# Fitting a nanobody to a RelE/ParE family toxin

A tryptophan in a loop stood out at the binding site, which also took in short strands and helices bearing both acidic and hydrophobic side chains. The target was a RelE/ParE family toxin from a type II toxin-antitoxin system of an Acidobacteriota bacterium, and the binder was a nanobody.

Target sequence: MKSLPQVAGTRSTTSGESWTVAVVRLSSHARESYLRLARADRRLWLRVDRALDRLTETPEIGKPLSGPLLHHRSHRVGPVRIVYRIESNGGLTVLVLDIAQRGHVYRRS

Starting nanobody: EVQLVESGGGLVQAGESLRLSCAASGSIFFIRRMGWYRQPPGKQREGVAAISRFGRTKYAESVKGRFAISKANAKNTVYLQMNSLRPEDTAVYYCKVETIFGDYWGQGTQVTVSS

Structure prediction before any mutation:
């Protein structure tokens, strides 16, 4: 009879951690893009919308960016990218700055 | 803007049940999650139960098996069925609605469970 492997590493973690989830927010620009997408391409919009939910669960899934967009991340959803940053100020916020086709993202004033 | 109307709180004896409700109106299309938090006397506000717009539920460990969250999509209303109530469930209960544009909190409703 095979012996069972020893379970390694238990986390004795505390406090509300299992309850904490990130909150997603859209900037004014991202809001406009999101609403426009909902009208123009419902299937793609649904994929983007689900990706926003995934960001509340796993904010770090997007690729880190550099240069002018240092501390920002990009998450691809088909032909578009969600550009966002993660803010920690008493809570965890995913601030979405842009939702745009590749080649039209990363440049916002 | 989202407006919230809470109801269902009150005074009950241990072992009894209460049902809280929270009706959302206004910019409801953008709601992603609705839920309940509570603040016991002298303690910090803590999460109780939440339901996503796709129906996924989450419960605090202390209420699993006793409380049930549900949603009536046609009315944009979330309910918290609280069964087998205990004195330690005494708290002000708050409805919270999360949208991609902002979060909204209800005014709070008192639930008191006497032994």
């Amino acid at each position: 009879m095979k012996s069972l492997p020893q379970v390694a590493g238990t986390r004795s973690t505390t406090s509300g951690e299992s309850w904490t989830v990130a909150v997603v927010r859209l900037s004014s620009h991202a809001r406009e893009s999101y609403l426009r997408l909902a009208r123009a391409d419902r299937r793609l919009w649904l994929r983007v919308d689900r990706a926003l939910d995934r960001l509340t669960e796993t904010p770090e899934i997007g690729k880190p960016l550099s240069g002018p967009l240092l501390h920002h991340r990009s998450h691809r959803v088909g032909p578009v990218r969600i550009v966002y940053r993660i803010e920690s100020n008493g809570g965890l916020t995913v601030l979405v700055l842009d939702i745009a086709q590749r080649g039209h993202v990363y440049r916002r004033s | 803007e989202v407006q919230l109307v809470e109801s269902g709180g009150g005074l009950v004896q241990a072992g009894e049940s209460l049902r809280l409700s929270c009706a959302a109106s206004g910019s409801i299309f953008f709601i992603r999650r609705m839920g309940w938090y509570r603040q016991p006397p002298g303690k910090q506000r803590e999460g109780v139960a939440a339901i996503s717009r796709f129906g996924r539920t989450k419960y605090a460990e202390s209420v699993k098996g006793r409380f049930a969250i549900s949603k009536a999509n046609a009315k944009n209303t979330v309910y918290l069925q609280m069964n087998s109530l205990r004195p330690e469930d005494t708290a002000v209960y708050y409805c919270k609605v999360e949208t991609i544009f902002g979060d909204y909190w209800g005014q709070g409703t008192q639930v008191t469970v006497s032994s």

All structures and changes in binding described here were computed, not measured. Residues were numbered sequentially along each chain, not by an antibody scheme. Every swap was made in the binder, and each mutant was built from and compared with the incumbent, the best design up to that point.

## 1. p.Phe30Leu

The CDR1 swap p.Phe30Leu was predicted to be beneficial, and the mutant became the incumbent. Phenylalanine had packed against target Tyr34 and Leu35, whereas leucine only grazed Tyr34. As the binder shifted, its Phe29 reached target Leu35 and its Phe101 gained a backbone hydrogen bond to target Arg31, although its Arg32 lost a hydrogen bond. The smaller side chain may have let its neighbours settle.

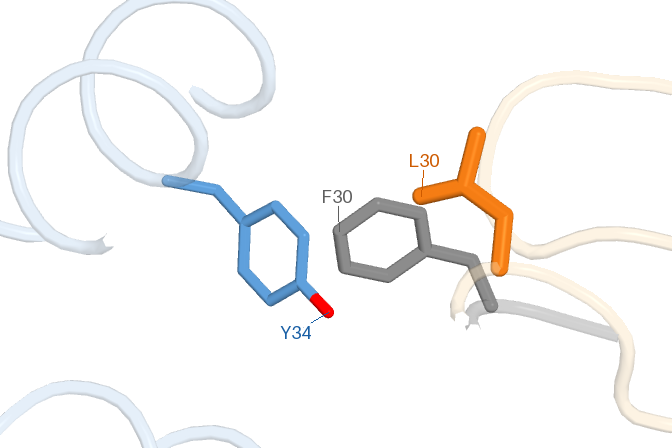
Close-up of p.Phe30Leu near target Tyr34, with the old side chain gray, the new one orange and target residues blue. These views use one predicted model apiece and draw its polar contacts as dashes; the description keeps to bonds found in a majority of the models.

## 2. p.Phe101Leu

Predicted affinity was far lower with p.Phe101Leu in CDR3. Phenylalanine had rested on target Arg31 and Leu35, with a backbone hydrogen bond to Arg31. The mutant could not be placed reliably on the target, suggesting that leucine was a poor substitute for the broad, flat ring.

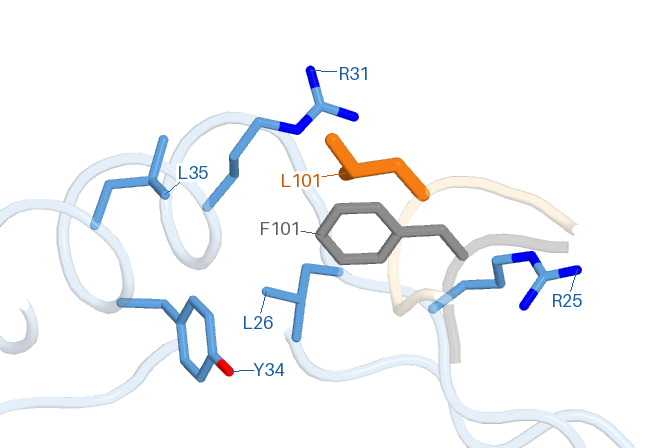
Close-up of p.Phe101Leu with target Arg31, Tyr34 and Leu35.

## 3. p.Glu98Pro

The predicted effect of p.Glu98Pro in CDR3 was negative. Glutamate had hardly reached target Val23, while proline packed against it in a shifted pose. That added contact did not explain the loss, though proline may have constrained the loop unfavorably.

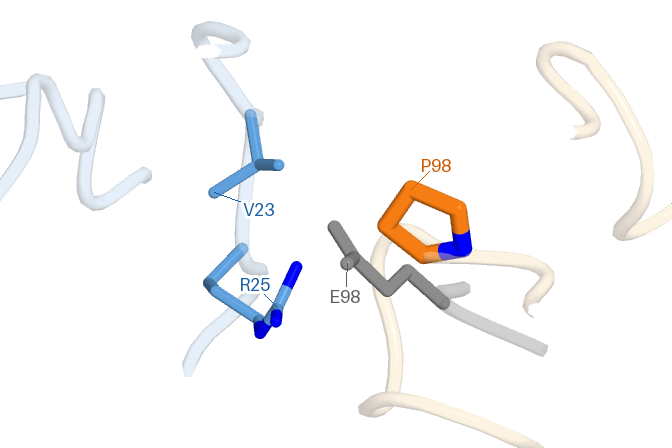
Close-up of p.Glu98Pro with target Val23 and Arg25.

## 4. p.Arg53Gly

In CDR2, p.Arg53Gly was predicted to be strongly deleterious. Arginine had formed salt bridges with target Asp49 and Asp53, neighbouring acids on one helix face. Glycine offered neither charge nor reach, and no dependable binding pose emerged.

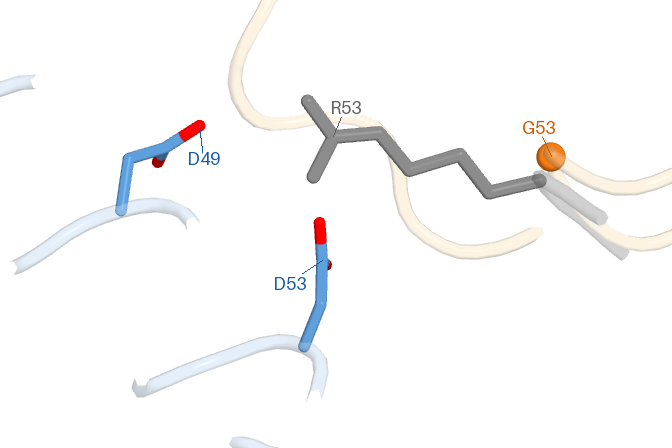
Close-up of p.Arg53Gly, overlaid on the earlier pose, with target Asp49 and Asp53.

## 5. p.Arg53Lys

The swap p.Arg53Lys was predicted to be roughly neutral, so the incumbent stayed. Lysine kept the salt bridge to target Asp49 but not the one to Asp53. In the shifted pose, binder Arg32 also lost its bridge to target Asp53 but gained contacts with Asp49 and Leu52. Retaining a positive charge apparently allowed an equally good arrangement.

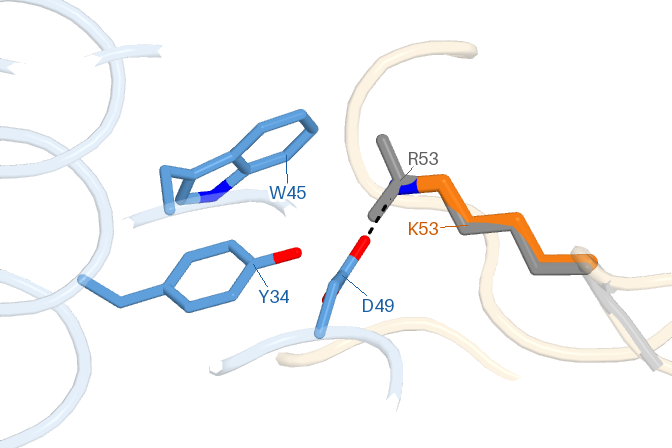
Close-up of p.Arg53Lys with target Tyr34, Trp45 and Asp49.

## 6. p.Arg53Tyr

With p.Arg53Tyr, predicted affinity was lower. Tyrosine gave up both salt bridges and lay against target Leu46. The binder moved, pairing its Arg33 with target Asp53 but losing the backbone hydrogen bond from its Thr99 to target Arg25. Aromatic packing seemed to make up only partly for the missing charge.

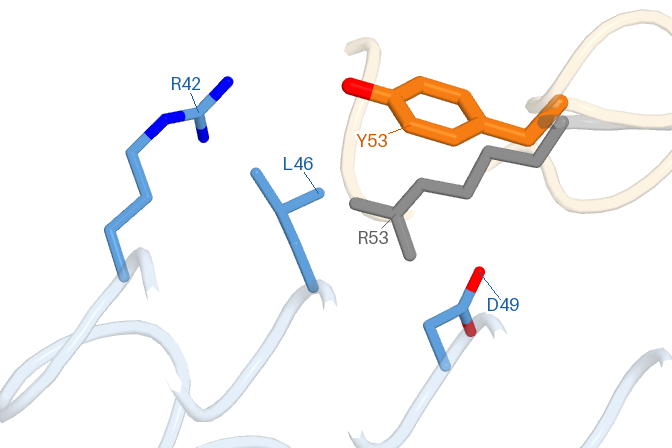
Close-up of p.Arg53Tyr with target Arg42, Leu46 and Asp49.

## 7. p.Ser52Leu

The CDR2 swap p.Ser52Leu had a negative predicted effect. Serine had made no lasting contact, and leucine merely brushed target Asp53. Despite gains elsewhere, the shifted binder lost the packing of its Arg53 and Phe54 on that aspartate, along with its Thr99 hydrogen bond. Hydrophobic bulk probably suited this acidic spot poorly.

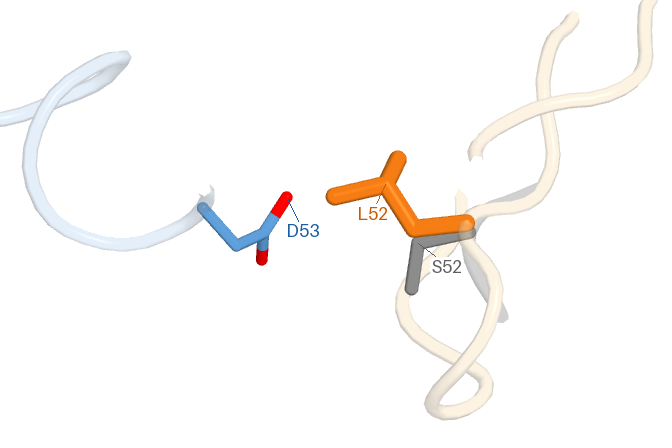
Close-up of p.Ser52Leu beside target Asp53.

## 8. p.Arg33Trp

Predicted affinity fell with p.Arg33Trp in CDR1. Arginine had skimmed target Val21, Ala22 and Val23, whereas tryptophan packed on and hydrogen-bonded to target Asp53. However, the pose changed, and binder Thr99 and Ile100 lost their backbone bonds to target Arg25 and Leu26. Losing that grip on the strand likely outweighed the new contacts.

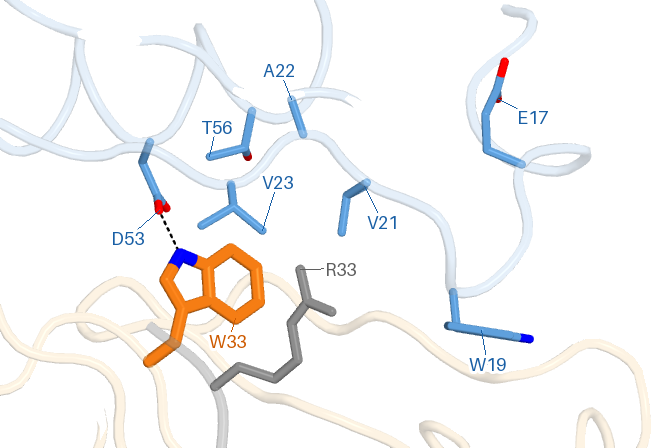
Close-up of p.Arg33Trp with target residues including Trp19, Val21 and Asp53.

## 9. p.Arg53Pro

For p.Arg53Pro, the predicted effect was strongly negative. The model found no convincing pose. Like glycine, proline could not replace the salt bridges to target Asp49 and Asp53, and its ring may also have distorted CDR2.

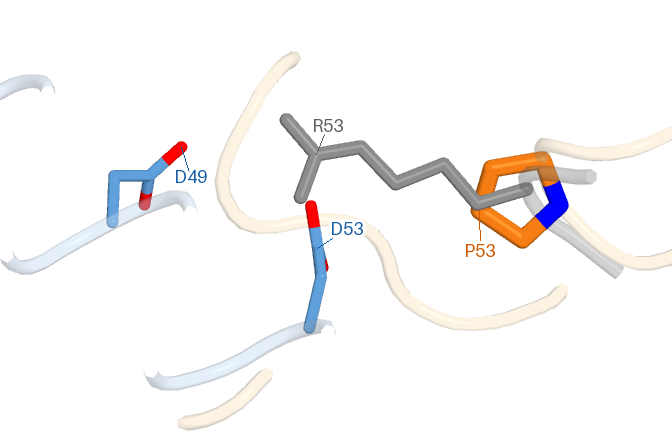
Close-up of p.Arg53Pro, overlaid on the earlier pose, with target Asp49 and Asp53.

## 10. p.Thr99Met

The CDR3 swap p.Thr99Met was predicted to be deleterious. Methionine lost the backbone hydrogen bond to target Arg25 and scarcely touched it. The displaced binder also lost the bridge from its Arg32 to target Asp53 and the bond from its Phe101 to target Arg31. Threonine, being β-branched, may have held the backbone in a better shape.

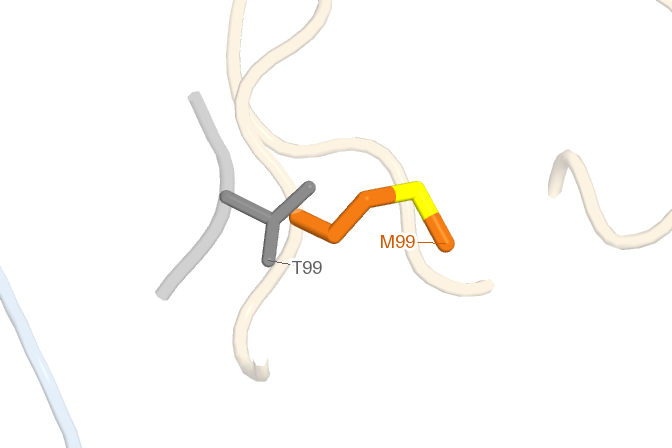
Close-up of p.Thr99Met, with no target residue near enough to be drawn.

## 11. p.Ile100Leu

Predicted affinity was higher with p.Ile100Leu in CDR3, which joined p.Phe30Leu in the new incumbent. Leucine kept isoleucine's packing on target Val24, Leu26 and Tyr34 and its backbone bond to Leu26, while also reaching target Leu52. Branching one carbon farther out appeared to fill this hydrophobic pocket better.

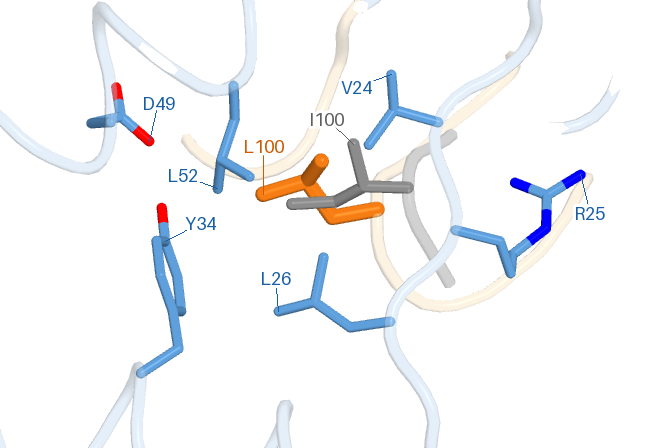
Close-up of p.Ile100Leu with target Val24, Leu26, Tyr34 and Leu52.

## 12. p.Arg32Val

In CDR1, p.Arg32Val lowered predicted affinity sharply. Arginine had bridged target Asp49 and Asp53, but the short, uncharged valine made only glancing contact with Asp53. Binder Arg53 also lost its bridge to that aspartate as the pose shifted. The acidic pair thus lost most of its charge partners, a likely cause of the drop.

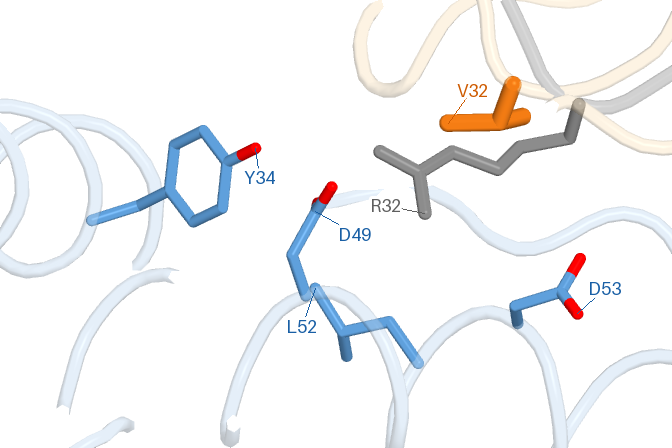
Close-up of p.Arg32Val with target Tyr34, Asp49, Leu52 and Asp53.

## 13. p.Phe54Leu

The predicted effect of p.Phe54Leu in CDR2 was negligible, and it was not retained. Although the pose moved, leucine lay against target Asp53 and Glu57 as phenylalanine had. An aromatic ring seemed unnecessary here.

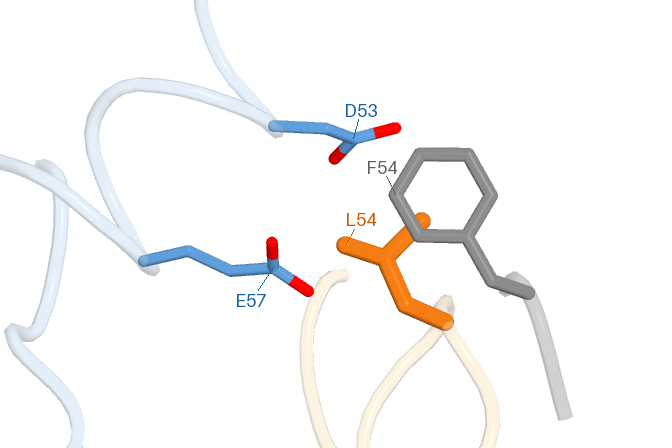
Close-up of p.Phe54Leu with target Asp53 and Glu57.

## 14. p.Leu30Tyr

The CDR1 swap p.Leu30Tyr was predicted to be deleterious. Where leucine had only grazed target Tyr34, tyrosine packed on Tyr34 and Leu35, like the original phenylalanine. Binder Phe29 left those residues for target Trp45, and binder Phe101 lost its bond to target Arg31. Both rings tried at position 30 therefore seemed to compete with Phe29 for the same patch.

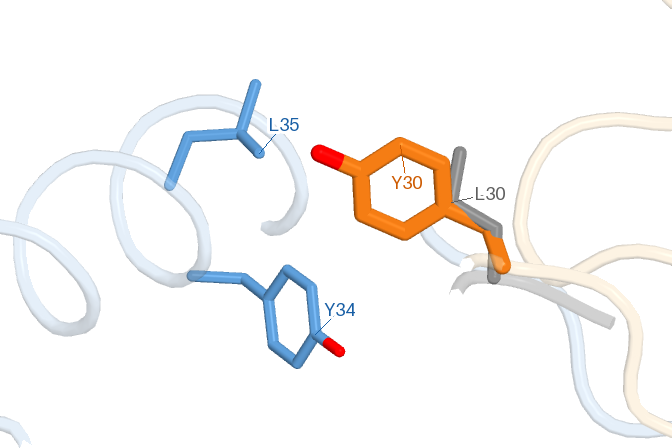
Close-up of p.Leu30Tyr with target Tyr34 and Leu35.

## 15. p.Lys58Tyr

The predicted effect of p.Lys58Tyr in CDR2 was positive, and the swap was carried forward. In the previous incumbent, lysine had only lightly touched target Ser18, Trp19 and Val21. Tyrosine packed on Trp19 and Val21 and hydrogen-bonded to target Glu57, plausibly because a ring with a polar tip suited both surfaces. The pose shifted too, and binder framework residues Tyr37 and Gly47 gained hydrogen bonds to target Glu17 and Gly16, respectively.

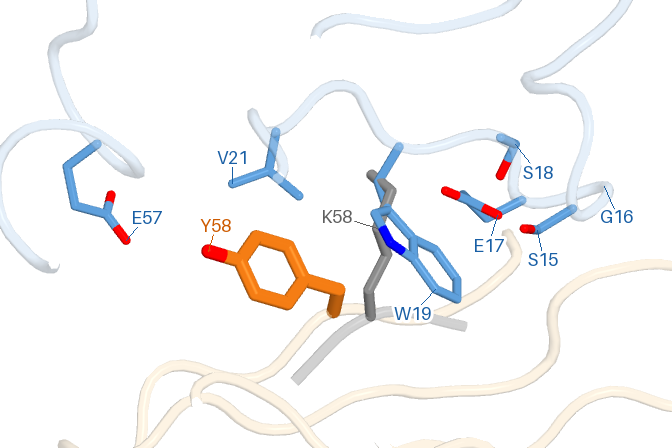
Close-up of p.Lys58Tyr with target residues including Trp19, Val21 and Glu57.

## 16. p.Arg53Tyr

Made in the updated incumbent, p.Arg53Tyr again gave lower predicted affinity. The salt bridges to target Asp49 and Asp53 disappeared, and tyrosine only just reached Asp53. The intervening swaps had apparently not removed the preference for a positive charge.

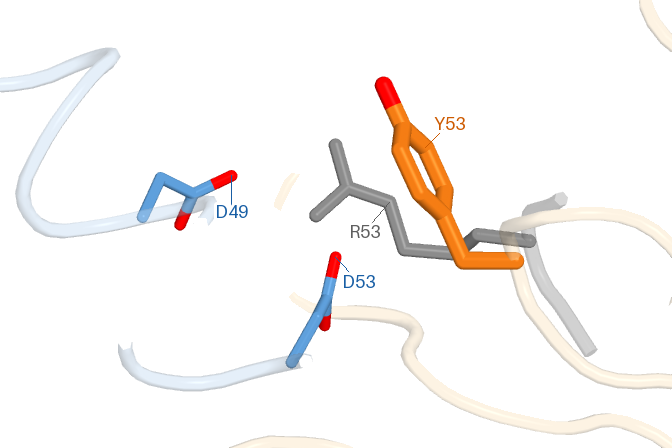
Close-up of p.Arg53Tyr with target Asp49 and Asp53.

## The resulting design

The best design combined p.Phe30Leu, p.Ile100Leu and p.Lys58Tyr. Its predicted affinity was far higher than that of the starting nanobody, and its interface was modelled with confidence.

Final nanobody: EVQLVESGGGLVQAGESLRLSCAASGSIFLIRRMGWYRQPPGKQREGVAAISRFGRTYYAESVKGRFAISKANAKNTVYLQMNSLRPEDTAVYYCKVETLFGDYWGQGTQVTVSS

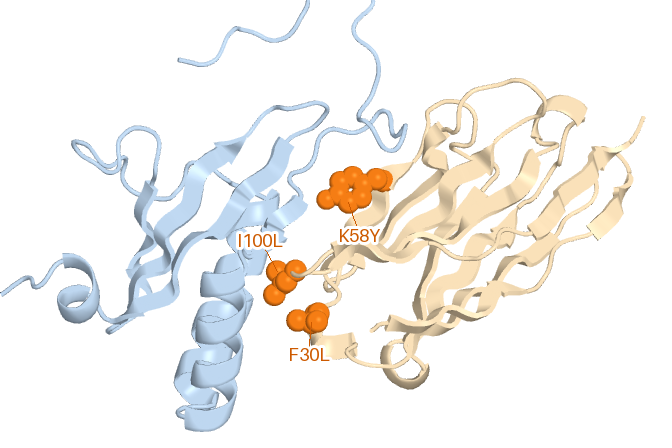
The whole final complex, with the target pale blue, the binder pale orange and the side chains that differ from the start as orange spheres.

## What the target wanted from a binder

The predictions favored long, positively charged side chains facing target Asp49 and Asp53: arginine at binder position 32, and arginine or lysine at 53. In CDR3, they favored Thr99 and Leu100 holding the target strand through backbone bonds, with Leu100 filling the pocket of target Val24, Leu26, Tyr34 and Leu52, and the ring of Phe101 covering target Arg31 and Leu35.

Tyrosine at binder position 58 suited target Trp19, Val21 and Glu57. Leucine at 30 appeared to leave room for binder Phe29, while 54 accepted either phenylalanine or leucine. Salt bridges from binder Arg56 to target Glu57 and from binder Asp103 to target Arg25 also featured in the final model, but those positions were never varied.

The predictions disfavored removing the charge at binder position 32 or 53, an aromatic ring at 30, leucine at 52 or 101, tryptophan at 33, proline at 98 and methionine at 99. A new local contact tended not to pay when it cost the salt bridges or backbone bonds already in place.